# Fitting a nanobody to a DUF2190 family protein, one swap at a time

The target, a DUF2190 family protein from a Flavobacteriales bacterium: MTANSGDNLRIHGLTAAADLSGKQYHAVALNTTGQVKVGAKTAANIGILQNDPVANEAASVVAAGMTKAYAGGDIPRGSWVTSNSTGQCVVSTTANASMIGRAVTVGASGKLFEVFVALTNY

The starting binder, a nanobody of 117 residues: QVQLQESGGGLVQPGGSLRLSCAASGSTDGIVMIGWYRQAPGKQREPVAISTIVGILAYAEPVKGRFTISRDNAQNKVYLQMNSLKPEDTAVYYCWLPREGYPRSSWGQGTQVTVSS

Modelled complex:
């Protein structure tokens, strides 16, 4: 049975706070000036970066819906994920306040997998 | 900790309008983004509209052109103007305010919007 997914929500018009080249498909957050930075476990992550911007270049972020993402470790399908300090997705044992989501496919360290960005229940 | 109170929902006929409000109180420092999400029966909670601290807006495709997110910083309130409502918009609507340095999102109890004839 096909899961009923919401539309992908992409945020356009953001700019990178620093050099994010090499961070395509990594988790990102916003700083208080509204620019995109690498995500972290302690950050309010907003989604997954879709491109490789350098500082002040346009950054495209998927804030909800299906996207590829880099795993930072072994991730069972269905796990909640958060960001490690380099923006890779890692398993979280509780619902995460950041906008990372749930693994749709199995993740392995350093490899792409699929994540559904957003809450899956409630 | 942020406390959120959604209001403004109700029963409305197709084509009608509603204005939702979200009042935020408590520790509101560091808010980087404001959003509205909705959850229909049997479905996952999904984003509807997002506004960043610098006013960059994003809308889900089904609501573009019909819904408008806005805010009143002086009153710590966020609004969602919903026009041309359709039965598919029936859901509980929640506001969401992520804060830098605080990985947990706050959710309120939501406000019910029902669009039916």
């Amino acid at each position: 049975m096909t899961a009923n997914s919401g539309d992908n929500l992409r945020i356009h018009g953001l700019t990178a706070a620093a050099d994010l080249s090499g961070k395509q498909y990594h988790a990102v957050a916003l700083n208080t000036t509204g620019q995109v930075k690498v995500g972290a476990k302690t950050a309010a992550n907003i989604g997954i970066l879709q491109n490789d911007p350098v500082a002040n270049e346009a950054a495209s972020v998927v804030a909800a819906g299906m996207t590829k993402a880099y795993a930072g470790g072994d991730i069972p399908r269905g796990s909640w994920v958060t960001s490690n300090s380099t923006g890779q997705c890692v398993v979280s044992t509780t619902a995460n306040a950041s906008m990372i989501g749930r693994a749709v496919t199995v993740g392995a360290s350093g490899k792409l997998f699929e994540v559904f960005v957003a809450l899956t229940n409630y | 900790q942020v406390q959120l109170q959604e209001s403004g929902g109700g029963l409305v006929q197709p084509g009608g309008s509603l204005r939702l409000s979200c009042a935020a109180s408590g520790s509101t420092d560091g808010i980087v983004m404001i959003g509205w999400y909705r959850q229909a029966p049997g479905k996952q909670r999904e984003p509807v509209a997002i506004s960043t601290i610098v006013g960059i807006l994003a809308y889900a495709e089904p609501v573009k052109g019909r819904f408008t997110i806005s805010r009143d910083n002086a009153q710590n309130k966020v609004y969602l103007q919903m026009n041309s409502l359709k039965p598919e918009d029936t859901a509980v609507y929640y506001c969401w305010l992520p804060r830098e340095g605080y990985p947990r999102s706050s959710w309120g109890q939501g406000t019910q919007v029902t669009v039916s004839s």

The site spanned several target strands and their adjoining loops. In the starting model, the binder's Pro47, Ile50 and Ala58 covered a hydrophobic patch around target Leu9 and Ile11, with binder Ile56 against target Gly13 and Leu14. Binder Val32 and Thr52 met target Leu30, and binder Met33 met target Ile46. CDR3, the third binding loop, supplied polar contacts, including a salt bridge from its Glu100 to target Lys37.

All structures and outcomes here were computed, so each verdict is a prediction and none is a laboratory measurement. Each variant carried one swap in the binder and was compared with the reference, meaning the best design up to that point. Residues are numbered sequentially along each chain, without an antibody numbering scheme.

## 1. V32F

V32F was predicted to strongly disfavor complex formation. In CDR1, Val32 had rested against target Leu30 and Thr32. With phenylalanine there, the binder could not be placed reliably, leaving no new contacts to inspect. A plausible reading is that the ring was too large for a space that suited valine.

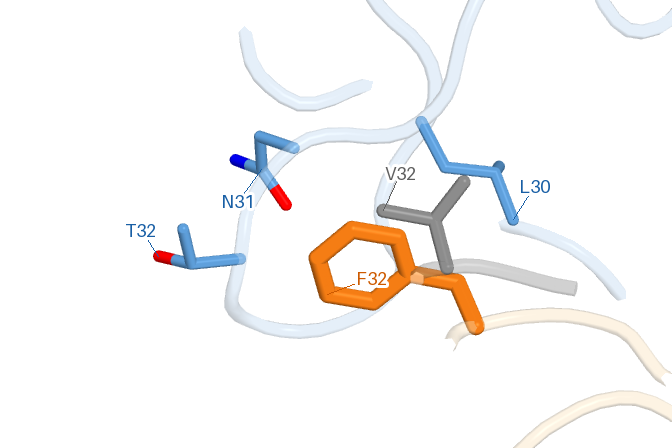
V32F beside target Leu30, Asn31 and Thr32, with the old side chain in gray, the new one in orange and target residues in blue. Throughout, dashed lines are the polar contacts of just the one model drawn; only those that persist from model to model count as bonds in the text.

## 2. I53R

I53R made the nanobody a looser predicted binder than the reference. Ile53, in CDR2, had lightly brushed target Thr32, Thr33 and Gly34, whereas arginine grazed only Thr32. Contacts also shifted in CDR3, where Glu100 lost its packing against target Asn31. A long, charged side chain may fit these small, uncharged target residues less well than a compact hydrophobic one.

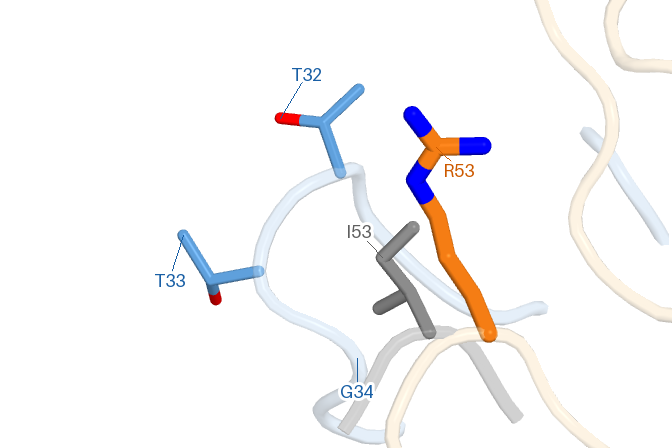
I53R with target Thr32, Thr33 and Gly34.

## 3. R104W

R104W: essentially no change in predicted binding. Arg104, in CDR3, had no consistent partner on the target, and tryptophan only skimmed target Ala95, Asn96 and Asn121. A large aromatic ring generally helps when it can be buried, and this one apparently found little cover.

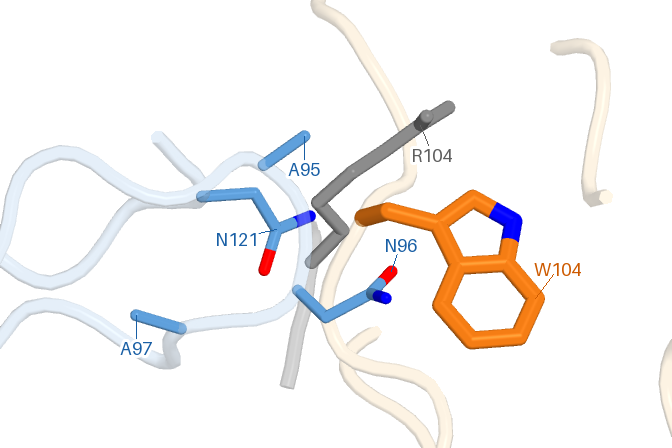
R104W with target Ala95, Asn96, Ala97 and Asn121.

## 4. Y102V

Set against the reference, Y102V roughly matched it in computed binding. Tyr102, in CDR3, had made glancing contact with target Thr42 and Ala44, and valine kept only the touch on Thr42. Binder Ile53 settled against target Thr32, Thr33 and Gly34 without a net benefit. The tyrosine ring seemed to contribute little.

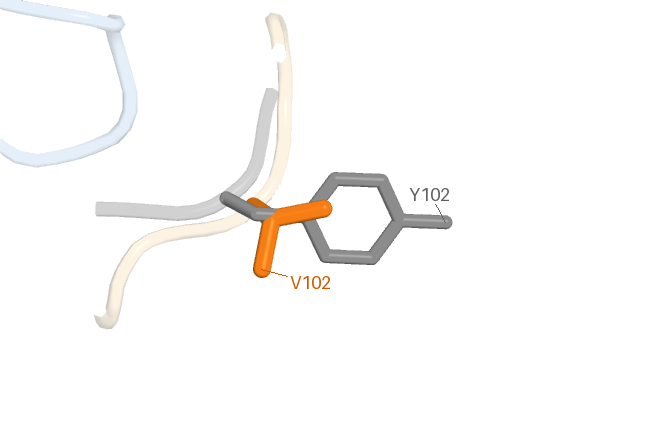
Y102V, with no target residue near enough to be drawn.

## 5. I56Y

The modelled effect of I56Y on binding was detrimental. Ile56, in CDR2, had lain against Gly13 and Leu14 in a target loop. Tyrosine retained the glycine contact but lost the leucine, suggesting that a branched aliphatic side chain fitted this surface better than a flat ring with a polar tip.

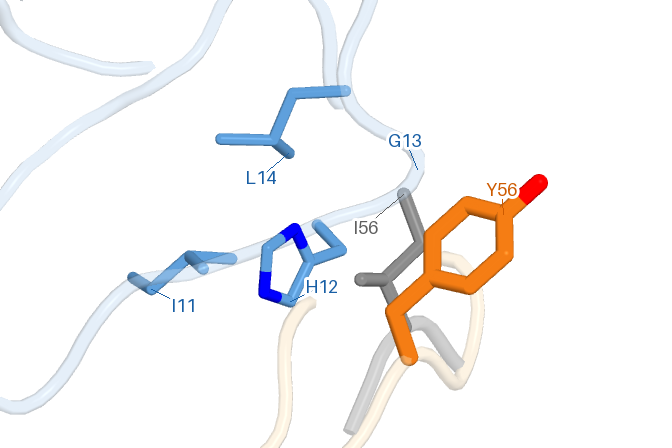
I56Y with target Ile11, His12, Gly13 and Leu14.

## 6. S105H

When S105H was applied, predicted binding went up. Ser105, in CDR3, had made no lasting contact with the target. Histidine packed against target Leu119 and formed a hydrogen bond to its backbone, probably because the imidazole ring offers greater reach and a packing surface as well as polar nitrogens.

The rest of the interface adjusted too. Binder Val32 gained target Ala44, and binder Ile53 closed onto target Thr32 and Thr33, while binder Glu100 lost its contact with target Asn31 and its hydrogen bond to the Thr32 backbone. S105H was carried forward into the new reference.

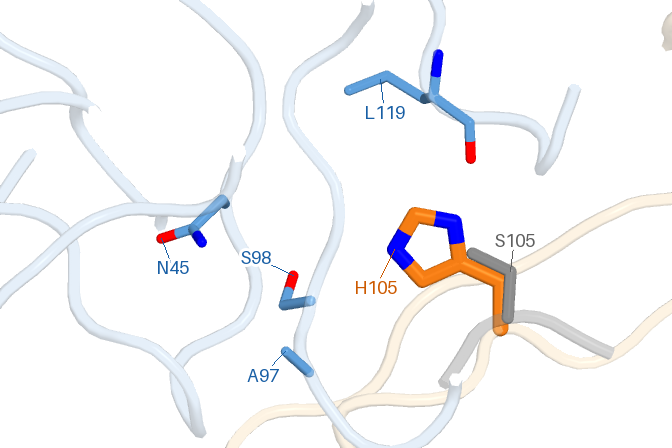
S105H with target Asn45, Ala97, Ser98 and Leu119.

## 7. G101D

G101D was predicted to leave complex formation largely unaffected. Gly101, in CDR3, had shared a backbone-to-backbone hydrogen bond with target Thr42, and aspartate replaced it with a salt bridge to target Lys37. Binder Glu100 recovered its contacts with target Asn31 and the Thr32 backbone, but binder Pro103 came away from target Asn96 and Ala97. Gains and losses apparently cancelled, and the swap was not kept.

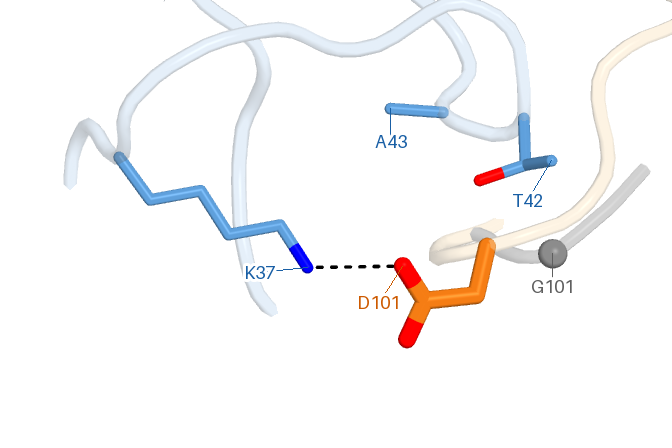
G101D with target Lys37, Thr42 and Ala43.

## 8. P98L

P98L left the modelled binder neither clearly tighter nor looser than the reference. Pro98, in CDR3, had only just reached target Ala44, and leucine packed properly against it. However, binder Val32 exchanged that same alanine for target Thr32, and binder Ile53 lost target Thr32 and Thr33. The longer side chain seemed to redistribute packing without improving it.

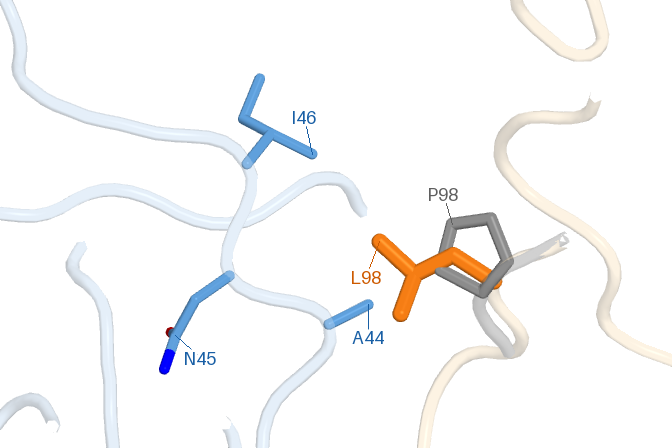
P98L with target Ala44, Asn45 and Ile46.

## 9. A58K

A58K: a far worse binder by prediction. Ala58, in CDR2, had sat against Leu9 and Ile11 on a target strand, and lysine held only Leu9. Some contacts appeared elsewhere, including binder Gln44 on target Phe116, but the hydrogen bond from binder Gly101 to target Thr42 disappeared. Lysine's length and charge were probably both poor matches for this hydrophobic patch.

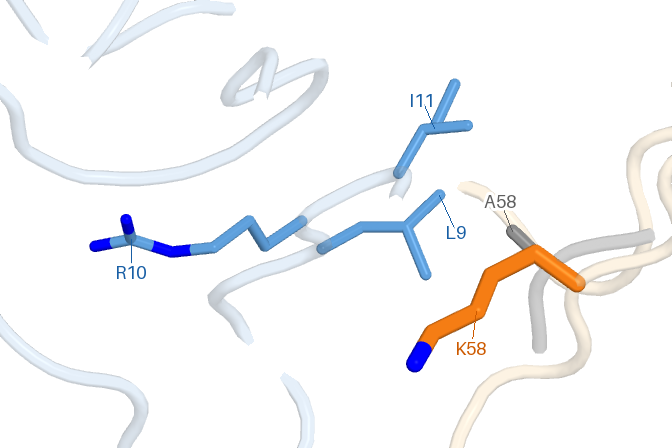
A58K with target Leu9, Arg10 and Ile11.

## 10. P103G

In the computed comparison, P103G underperformed the reference. Pro103, in CDR3, had nestled against target Asn96, Ala97 and Ser98, while glycine made only faint contact with target Thr42, Ala44 and Ser98. New contacts, such as binder Arg104 on target Asn96, did not compensate. Removing the proline ring takes away both packing surface and backbone rigidity, and either could have mattered.

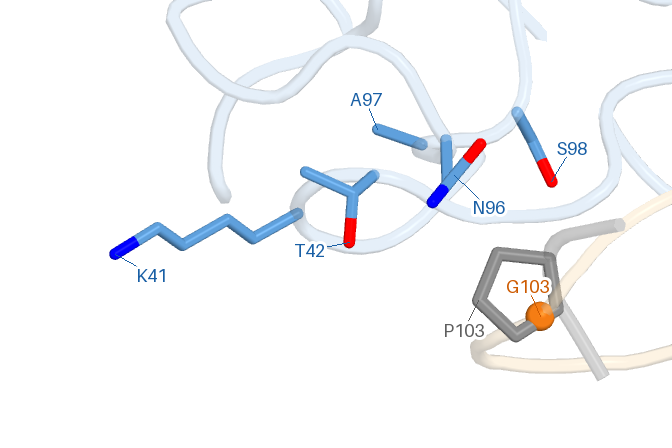
P103G with target Lys41, Thr42, Asn96, Ala97 and Ser98.

## 11. G101T

The predicted effect of G101T on binding was severely detrimental. Gly101's backbone hydrogen bond to target Thr42 vanished, and threonine found no stable contact in return. The binder's Val32, Ile50 and Ile53 also lost packing. Since aspartate had been tolerated here, glycine was not essential. Threonine may have strained the loop by branching close to the backbone, while offering no salt bridge in compensation.

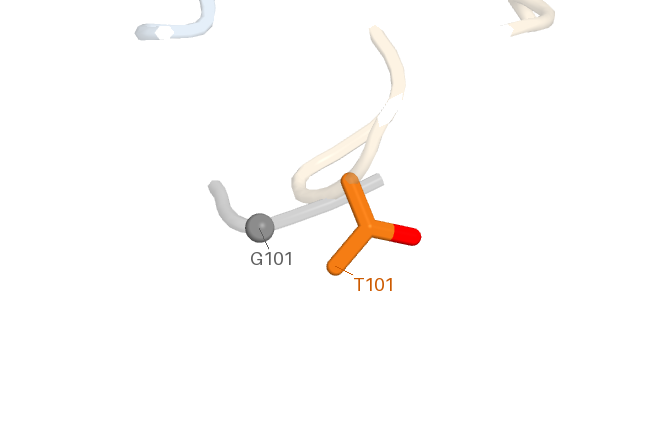
G101T, with the old binder laid onto the new pose and no target residue near enough to be drawn.

## 12. T52V

With T52V in place, computed binding went down. Thr52, in CDR2, had leaned on target Leu30, but valine contacted target Leu14 instead. Among other shifts, the neighboring binder Ile53 lost target Thr32 and Thr33. Threonine and valine have nearly the same shape, so the hydroxyl may have helped position the loop, although it showed no hydrogen bond to the target.

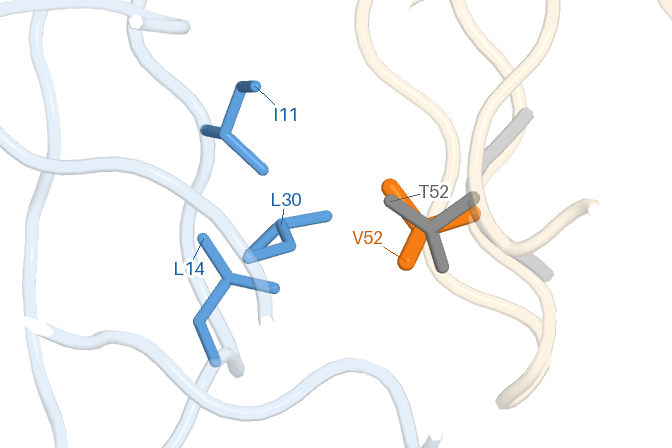
T52V with target Ile11, Leu14 and Leu30.

## 13. I53Q

I53Q was predicted to disfavor complex formation. In this reference, binder Ile53 packed across target Thr32, Thr33 and Gly34, and glutamine kept just a light touch on Thr32. This echoed the arginine variant. Because glutamine is neutral, the shared problem was more likely the loss of isoleucine's shape and hydrophobic surface than charge alone.

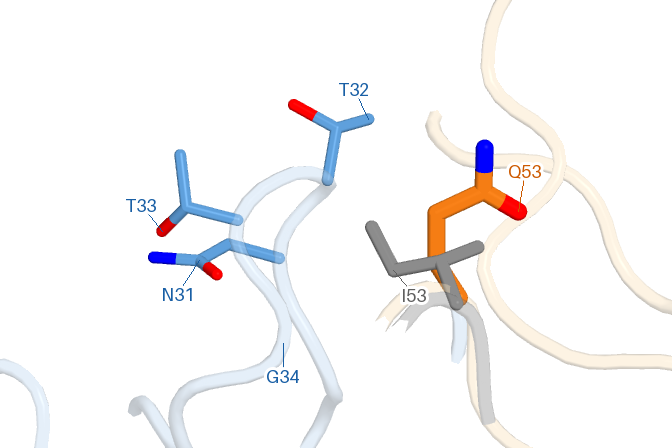
I53Q with target Asn31, Thr32, Thr33 and Gly34.

## 14. Y59W

Y59W gave a looser modelled binder than the reference. At this CDR2 position, tyrosine and tryptophan both merely grazed target Leu9, so the local contacts did not explain the result. Farther away, binder His105 gained contacts with target Ala44 and Asn45, while the binder's Val32, Gly101 and Pro103 lost contacts. The larger ring may have acted indirectly, by changing how the binder sat.

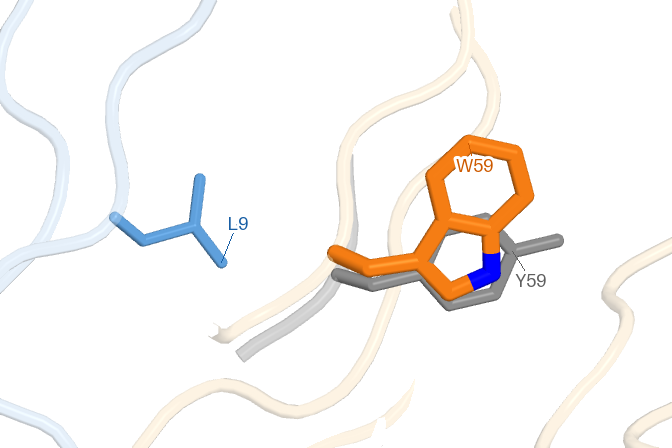
Y59W with target Leu9.

## 15. V32L

V32L: a much worse predicted binder. Val32 had contacted target Leu30 and Ala44, whereas leucine lay against target Leu30, Asn31 and Thr32. Meanwhile, binder Ile50 lost target Ile11, and binder Ile53 lost target Thr32 and Thr33. Together with the phenylalanine variant, this suggested a tight size limit at this CDR1 position, where extra bulk could make contacts of its own while unseating CDR2.

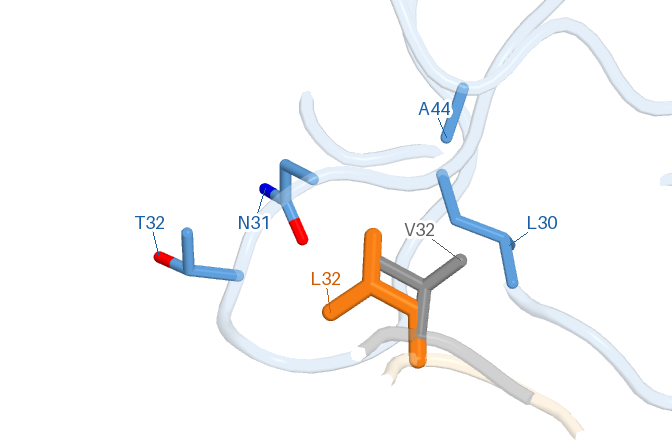
V32L with target Leu30, Asn31, Thr32 and Ala44.

## 16. R104Q

R104Q stood about level with the reference in predicted binding. Arg104 had brushed target Ala95, and glutamine formed a hydrogen bond to that residue's backbone. Next door, however, binder His105 lost its hydrogen bond to the backbone of target Leu119. The exchange appeared even, and as with tryptophan, the position tolerated a change without benefiting. Arginine stayed.

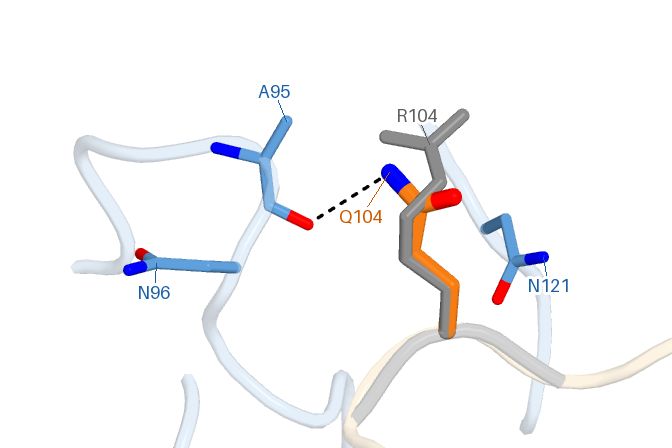
R104Q with target Ala95, Asn96 and Asn121.

## 17. A58V

The computed effect of A58V on binding was favorable. Valine kept alanine's partners, target Leu9 and Ile11, and probably filled the space against them more fully. Unlike lysine, it added modest hydrophobic bulk without a charge.

Changes elsewhere may also have contributed. Binder Glu100 regained target Asn31 and its hydrogen bond to the Thr32 backbone, and the backbone of binder Pro103 bonded to target Ser98. In exchange, binder Val32 lost target Ala44, binder Ile50 lost target Ile11, and binder Gly101 lost its bond to target Thr42. A58V joined S105H in the reference.

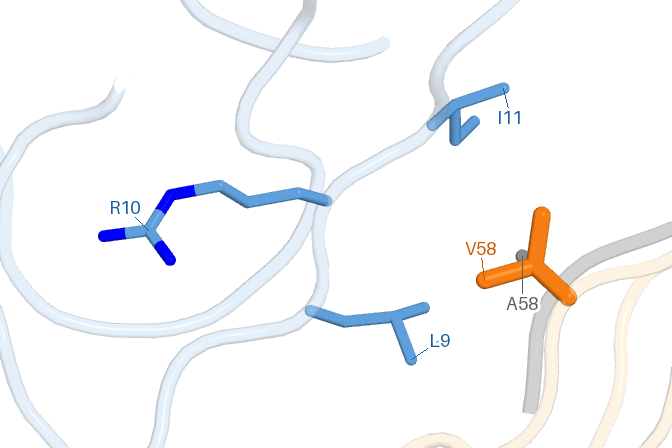
A58V with target Leu9, Arg10 and Ile11.

## 18. G30I

Once G30I was introduced, predicted binding fell sharply. Glycine and isoleucine at this CDR1 position each made only marginal contact with target Thr32, which offered no direct explanation. Binder Ile53, however, lost its packing on target Thr32, Thr33 and Gly34. Glycine may have allowed a loop shape, or left room beside CDR2, that a bulky branched residue could not.

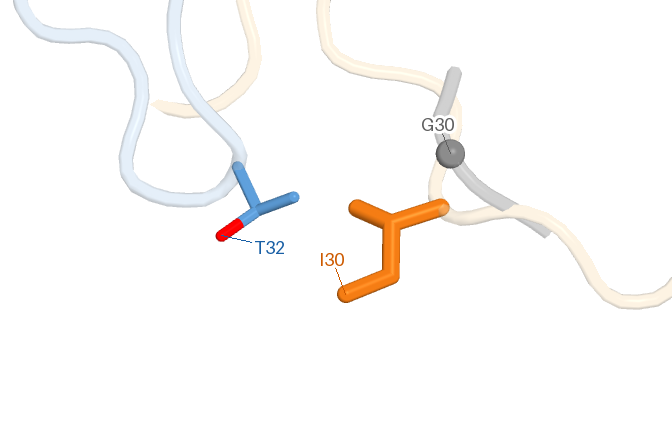
G30I with target Thr32.

## The final design

The best design combined S105H+A58V. It had a confidently modelled interface and was predicted to bind far better than the starting nanobody.

Its sequence: QVQLQESGGGLVQPGGSLRLSCAASGSTDGIVMIGWYRQAPGKQREPVAISTIVGILVYAEPVKGRFTISRDNAQNKVYLQMNSLKPEDTAVYYCWLPREGYPRHSWGQGTQVTVSS

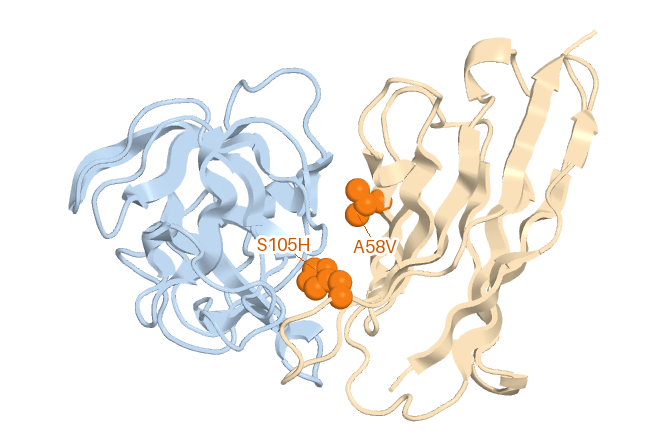
The whole final complex, with the target in pale blue, the binder in pale orange and the side chains that differ from the start as orange spheres.

## What this target wants from a binder

The predictions favored compact hydrophobic side chains across much of CDR2: Val58 on target Leu9 and Ile11, Ile56 on target Gly13 and Leu14, and Ile53 on target Thr32, Thr33 and Gly34. Near target Leu30, they preferred valine to larger residues at binder position 32, and threonine to valine at 52. The binder's Met33, Pro47, Ile50 and Trp96 added hydrophobic packing in the final model, though none was varied.

In CDR3, the predictions favored proline at 103 and histidine at 105, where a ring able to both pack and hydrogen-bond seemed useful. In the final model, His105 lay against target Ala44 and Leu119 and bonded to the backbone of target Asn45. Binder Glu100, also never varied, paired its negative charge with target Lys37. Binder positions 102 and 104 tolerated the swaps tried, and 101 accepted glycine or aspartate.

The predictions argued most strongly against extra bulk at binder positions 30 and 32, lysine at 58 and threonine at 101. They also disfavored long polar side chains at 53, tyrosine at 56, tryptophan at 59 and glycine at 103. A new contact often came with a loss elsewhere, so a swap against this target is best judged across the whole modelled interface.